# Side-chain changes in a minibinder for a papain fold toxin domain

The target is a papain fold toxin domain-containing protein from Capnocytophaga.

Target sequence: MLYNRFRYYAPETGLYISQDPIGLAGNNPNFYAYVFDSNIQVDVFGLDCNTIEKVRELVDKIPDEDKAIFKCKDFAEKLKSLMKEAGITGKHIQIQNVIAPNIISKKNGIIGKNKFHEAIEIDSIVFDNLEAKGVKLDDWLDDIDFHFNNKYKTQYINILEW

Starting binder sequence: DEELLEDVREYFQVYLRGAIEEFRRALKEGEDPKELIEETKEDFEEFKESLAEFFKDDQEIFEKVKAILEEKERKFLEIAAQQ

Computed backbone of the complex, before any changes:
Amino acid sequence: MLYNRFRYYAPETGLYISQDPIGLAGNNPNFYAYVFDSNIQVDVFGLDCNTIEKVRELVDKIPDEDKAIFKCKDFAEKLKSLMKEAGITGKHIQIQNVIAPNIISKKNGIIGKNKFHEAIEIDSIVFDNLEAKGVKLDDWLDDIDFHFNNKYKTQYINILEW
Amino acid sequence: DEELLEDVREYFQVYLRGAIEEFRRALKEGEDPKELIEETKEDFEEFKESLAEFFKDDQEIFEKVKAILEEKERKFLEIAAQQ
Repeated sequence: MLYNRFRYYAPETGLYISQDPIGLAGNNPNFYAYVFDSNIQVDVFGLDCNTIEKVRELVDKIPDEDKAIFKCKDFAEKLKSLMKEAGITGKHIQIQNVIAPNIISKKNGIIGKNKFHEAIEIDSIVFDNLEAKGVKLDDWLDDIDFHFNNKYKTQYINILEW
Repeated sequence: DEELLEDVREYFQVYLRGAIEEFRRALKEGEDPKELIEETKEDFEEFKESLAEFFKDDQEIFEKVKAILEEKERKFLEIAAQQ
């Protein structure tokens, strides 16, 4: 469970402040996002399995050109739109590196030409332009939020639920 | 401190590897190496600006971190010039 890997950015210091899952809920105006969301994942009688397969069918409707490198926003927006039309809820994850001009993946090198990378998450499975069939959230974070980014809090992770 | 600078050196090495891989990928697709080099140099300048803000409260550390990044930028330019 990777709920403690989400962080908040403090722009005045350039350093990521410690996460606080809703302990500052009354004081979370600008820099806090969801840190723990295990309560959202509900596996009741196989619904998650069917839902993931439905999401994969939606992914098959996305053109291959939107699954290419540097297409993270196009892919995520199209998948989110298709999921909304199908009545499927999820999370839109946005990662921003606060020091590097690009997002770096250990697996794929430079994957974002701006400071951002985006993906869609549902039931701890992440779908992005490079992992269009889905990958475990833990593995996706280990690839993109790797040792330096995690240790020195150099990435801001924002989650937008629908 | 010395641990931070070691971690920075490793991080910037990962970045350099990514920049070289992207440069080679774009060349293979027929993109203009002069334009690629200029874009990468702009990225290194942006990187230095962001690091200045990130380390604004410790100018000595910033200068050391910047020197490491400039070392990696020089290495990128050497490799790109061999193309």

All structures and binding effects described here were computed, and none was measured.

## Round 1

Changing the starting binder from L to F at position 51 lowered predicted affinity. This second-helix leucine rested against target I99, and the larger ring also reached target F148. However, binder Y11 and Y15 lost hydrogen bonds to target N149 and N102, respectively. The added bulk may have disturbed the seating of the first helix. The starting design remained the template.

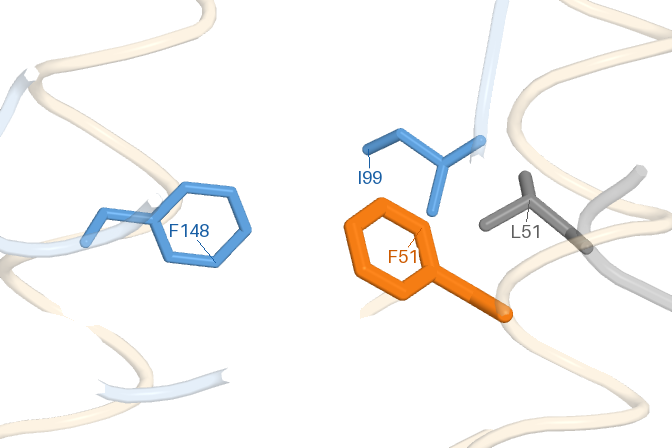
L to F at position 51 beside target I99 and F148, with the old side chain gray, the new one orange and target residues blue. The close-ups each come from a single predicted structure, whose polar contacts are dashed; some don't hold up in repeat predictions, and the text doesn't count them.

## Round 2

Y to N at position 11 was predicted to be severely damaging. From the first helix, the tyrosine had nestled among target I99, I104, F146, F148 and N149, hydrogen-bonding to N97 and N149. The variant could not be placed reliably on the target, probably because a small amide cannot fill this largely hydrophobic site.

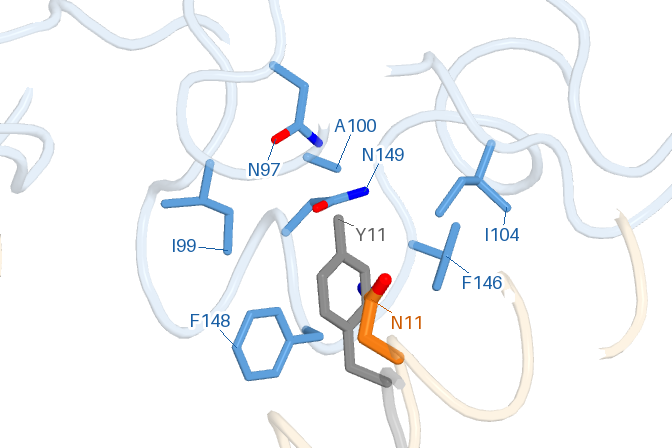
Y to N at position 11, overlaid on the earlier pose, near target N97, I99, F146, F148 and N149.

## Round 3

Three changes came together: D to E at position 7, Y to N at position 11 and F to M at position 47. Predicted affinity was far lower, and no dependable binding arrangement emerged. Binder D7 had formed a salt bridge with target K151 and a hydrogen bond with Y152, while binder F47 had covered target I99, A100 and P101. The asparagine alone had produced a similar result, so the other changes could not be judged.

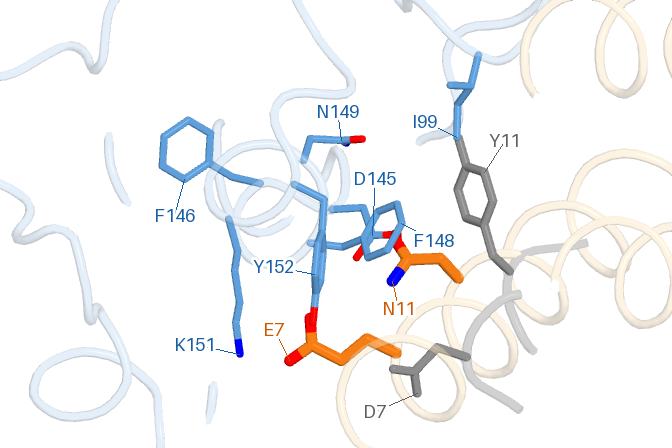
Y to N at position 11 and D to E at position 7, with target F148, N149, K151 and Y152.

## Round 4

Y to A at position 15, paired with S to W at position 50, was predicted to be highly damaging. Binder Y15 had lain across target P101, N102, I104 and I110, with a hydrogen bond to N102, and binder S50 had adjoined target I99. The variant's placement was uncertain. Either removing the broad ring or crowding I99 with tryptophan could have been responsible.

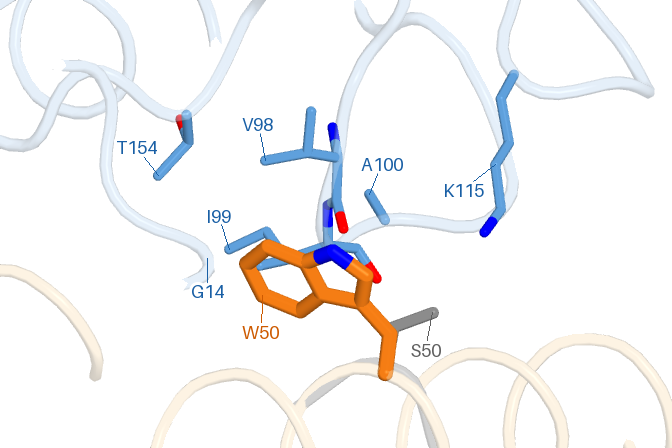
S to W at position 50, overlaid on the earlier pose, near target V98, I99 and K115.

## Round 5

Predicted affinity fell sharply with Y to E at position 11. Of the tyrosine's partners, glutamate kept only target F148, and its negative charge lay close to that of target D145. Repulsion probably compounded the loss of the ring, reinforcing the impression that this site suited an aromatic residue.

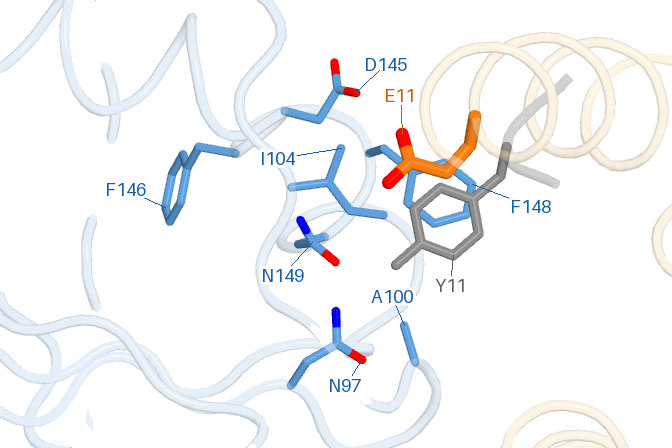
Y to E at position 11, with target I104, D145, F146 and F148.

## Round 6

G to A at position 18 was predicted to be advantageous. In the first helix, glycine had only grazed target G109 and I110, whereas the new methyl group settled against I104 and I110. Filling this small hydrophobic gap apparently outweighed binder Y11's lost contacts with target I104 and F146. Alanine also generally favors helices more than glycine does. This variant became the template.

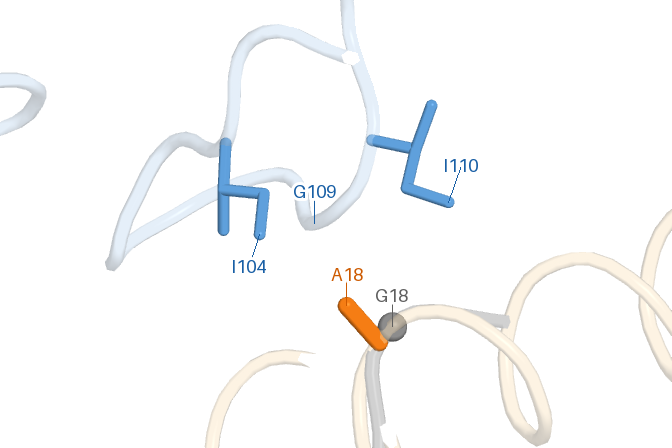
G to A at position 18, with target I104, G109 and I110.

## Round 7

With L to Y at position 4 and F to I at position 54, predicted affinity was much lower. The tyrosine kept the leucine's contact with target Y152, and the isoleucine retained target I99 but lost T154. Elsewhere, binder Y11 parted from target N149, and binder A18 from target I110. These shifts did not clearly explain so large a drop or single out either change. The template stayed as it was.

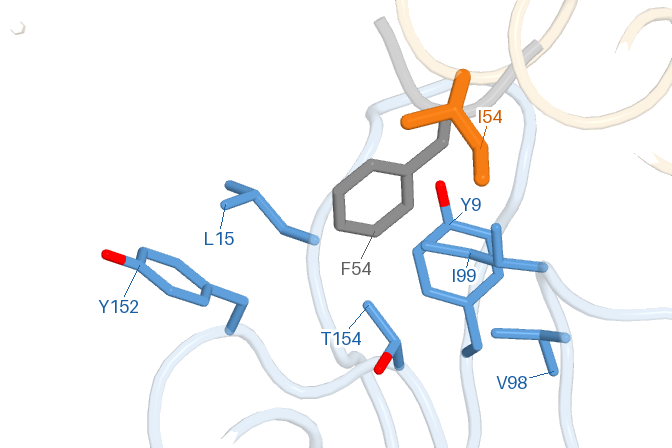
F to I at position 54, with target V98, I99, Y152 and T154.

## Round 8

E to M at position 21 and S to G at position 50 together raised predicted affinity. The glutamate had lacked a steady partner, but methionine's flexible, nonpolar chain lay along target N108 and G109. Glycine gave up the serine's hydrogen bond to target K115 and most of its contact with I99. Meanwhile, binder A18 gained target G109, and binder R25 reached target I69. Broader coverage by the first helix was a plausible cause, though neither change was tested alone. Both entered the template.

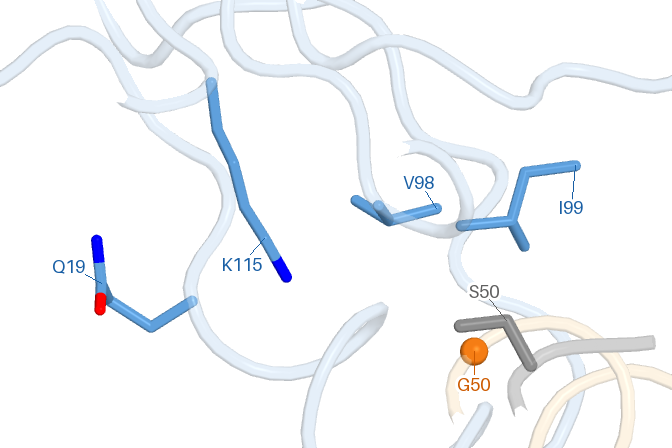
S to G at position 50, with target V98, I99 and K115.

## Round 9

The combination of V to H at position 14, F to T at position 47 and D to S at position 58 was predicted to be damaging. Histidine exchanged the valine's contact with target F146 for K106 and D145, hydrogen-bonding to the latter. Threonine kept target A100 but released I99 and P101, and binder E46 lost its salt bridge to target K115. Loop position 58 had no lasting target contact in either form. Uncovering the nonpolar patch beneath binder F47 seemed the likeliest cost, and the changes were dropped.

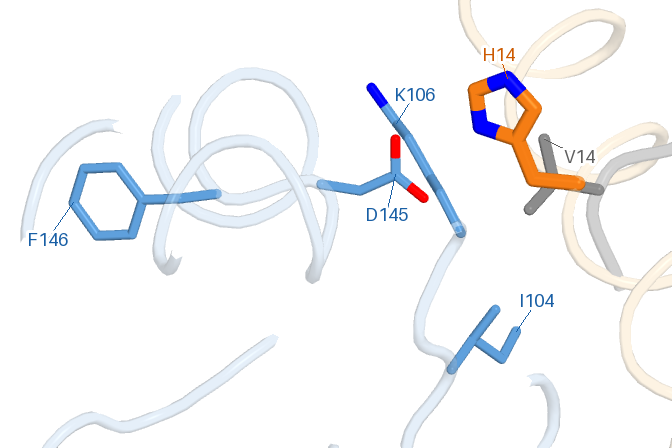
V to H at position 14, with target K106, D145 and F146.

## Round 10

Predicted affinity was far lower after E to R at position 10, Y to F at position 11 and R to A at position 25. The glutamate had merely brushed target H147, and arginine found no steady partner. Phenylalanine kept target F148 while trading F146 for D145. Alanine removed an unfavorable approach to positively charged target K113, but also the contact with I69. The missing tyrosine hydroxyl may have mattered, although the template showed no hydrogen bond from it and the change was not isolated.

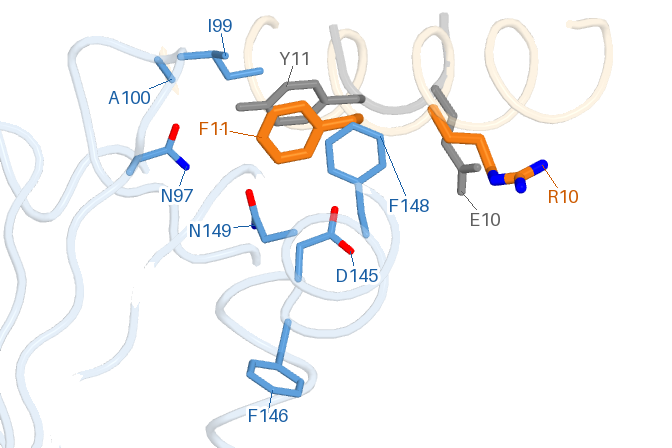
Y to F at position 11 and E to R at position 10, with target D145, F146 and F148.

## Round 11

A to W at position 18, M to H at position 21 and K to L at position 56 were jointly predicted to be very damaging. Tryptophan left target I104 and lay across N108, G109 and I110, while histidine lost the methionine's hold on N108 and G109. Loop position 56 remained without a steady target contact. The binder shifted, and its Y15 lost the hydrogen bond to target N102, suggesting that tryptophan was too large for the alanine's niche.

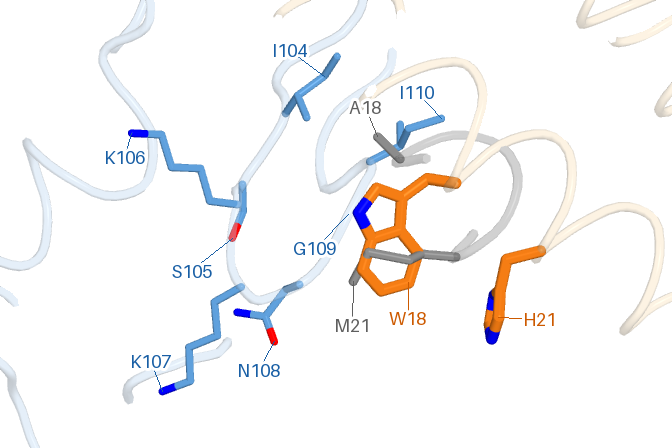
A to W at position 18 and M to H at position 21, with target I104, N108, G109 and I110.

## Round 12

D to Q at position 7, E to M at position 22 and F to W at position 54 gave lower predicted affinity. Glutamine hydrogen-bonded to target N149 but abandoned the aspartate's partners, including K151 and Y152. Methionine stayed beside target I110 and K113 but could not preserve the salt bridge to K113. Tryptophan extended the contact at position 54 to target F148, Y152 and K153. That extra surface apparently did not make up for the lost charge pairs, and the template was retained.

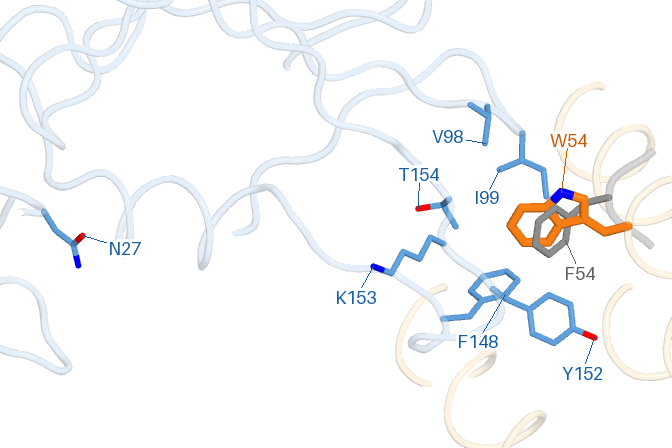
F to W at position 54, with target I99, F148, Y152, K153 and T154.

## Round 13

V to D at position 14, R to W at position 17 and D to L at position 43 were predicted to be tolerated, with little net effect. Aspartate reached target K106 but also approached the like-charged D145. Tryptophan forfeited the arginine's hydrogen bond to the backbone of target K106, and leucine kept target P101 without the hydrogen bond to N102. New contacts, including a hydrogen bond from binder Y11 to target N97, may have compensated. The changes were not carried forward.

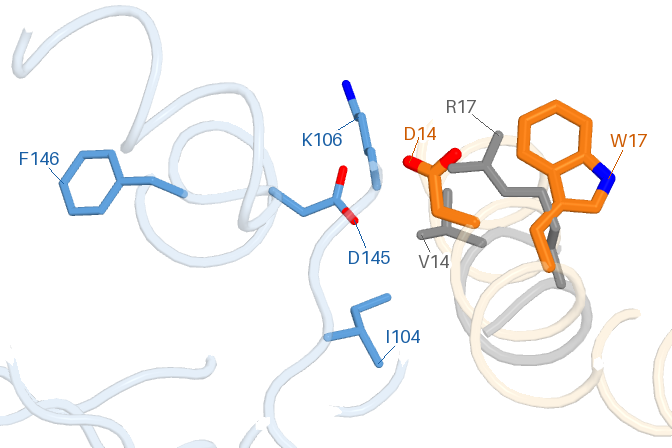
V to D at position 14 and R to W at position 17, with target K106, D145 and F146.

## Round 14

Predicted affinity was essentially unchanged by A to Q at position 19. Alanine had only skimmed target I110, and the longer glutamine leaned against it. This added contact apparently contributed little, and the template kept alanine.

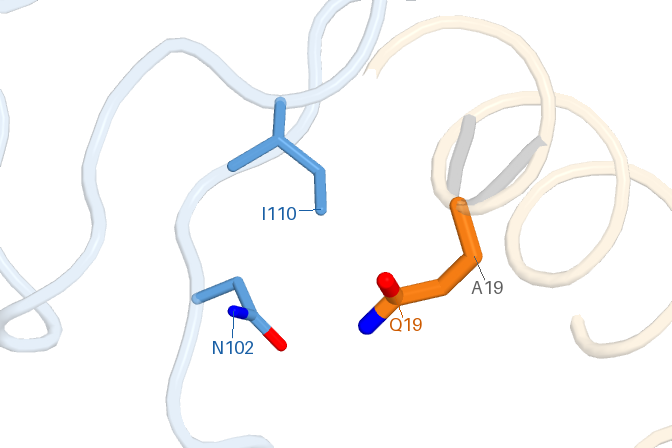
A to Q at position 19, with target N102 and I110.

## Round 15

D to S at position 1, V to H at position 14 and F to G at position 54 were together predicted to be advantageous. The terminal residue had no steady target contact before or after. Histidine again left target F146 for K106 and a hydrogen bond to D145. Glycine surrendered target T154 and nearly all contact with I99, but binder L51 now met I99, and binder Y11 gained target I104 and D145.

Histidine had formed the same contacts in round 9, with the opposite outcome. It may have helped here because binder F47 was intact, although the accompanying changes could also have contributed. All three joined the template.

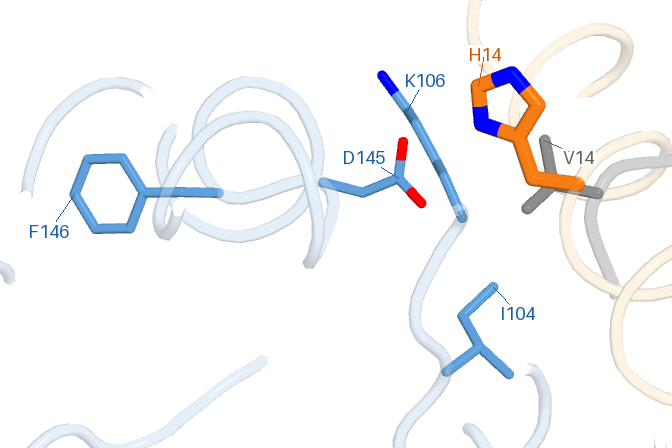
V to H at position 14, with target I104, K106, D145 and F146.

## Round 16

A to S at position 18 was predicted to be severely damaging. The alanine had fitted against target I104 and G109, and with serine no reliable complex was obtained. A hydroxyl may have been costly to bury there. Alongside glycine and tryptophan, this result suggested a site selective for both size and polarity.

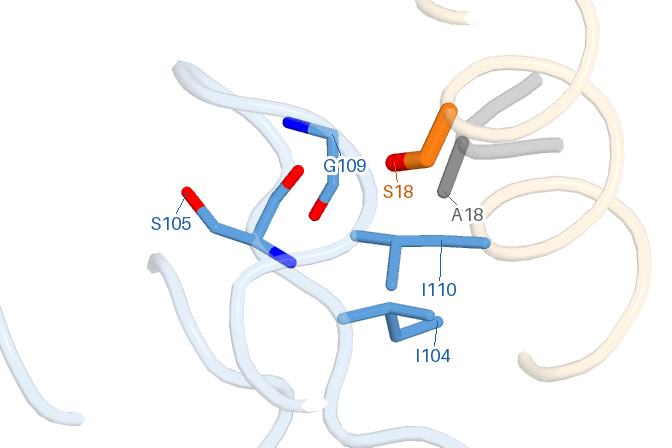
A to S at position 18, overlaid on the earlier pose, near target I104, G109 and I110.

## The final design

The template from round 15 was the best overall, with a confidently modelled interface and far higher predicted affinity than the start. It carried D to S at position 1, V to H at 14, G to A at 18, E to M at 21, S to G at 50 and F to G at 54.

Final binder sequence: SEELLEDVREYFQHYLRAAIMEFRRALKEGEDPKELIEETKEDFEEFKEGLAEGFKDDQEIFEKVKAILEEKERKFLEIAAQQ

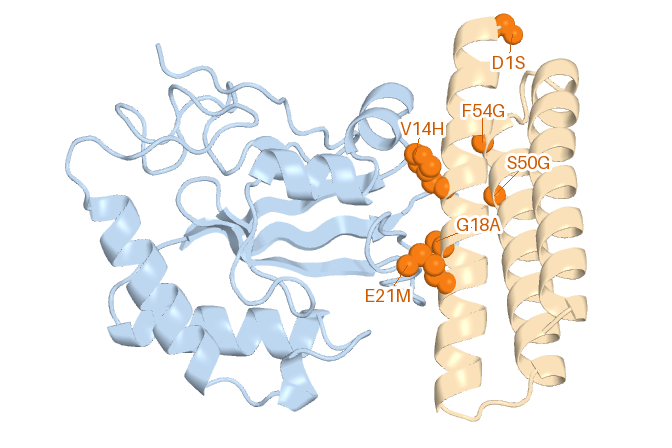
The final complex, with the target pale blue, the binder pale orange and side chains that differ from the start as orange spheres.

## What the target wants

The predictions favored a first helix with tyrosine at position 11, against target I104, D145 and F148, and a small nonpolar alanine at 18, against target I104 and G109. Single changes supported both preferences.

Other preferences were inferred from grouped changes. On the binder's first helix, the models favored Y15 at target N102 and I104, H14 hydrogen-bonded to target D145, and M21 along target N108 and G109. Acidic binder residues D7 and E22 complemented target K151 and K113, respectively. On the second helix, binder F47 covered target I99 to P101, with L51 beside I99, while positions 50 and 54 could be as small as glycine.

The predictions argued against asparagine or glutamate at binder position 11, serine or probably a bulky ring at 18, and phenylalanine at 51. Added contact alone did not ensure higher predicted affinity, and it appeared most useful when the side chain matched its site in size and polarity.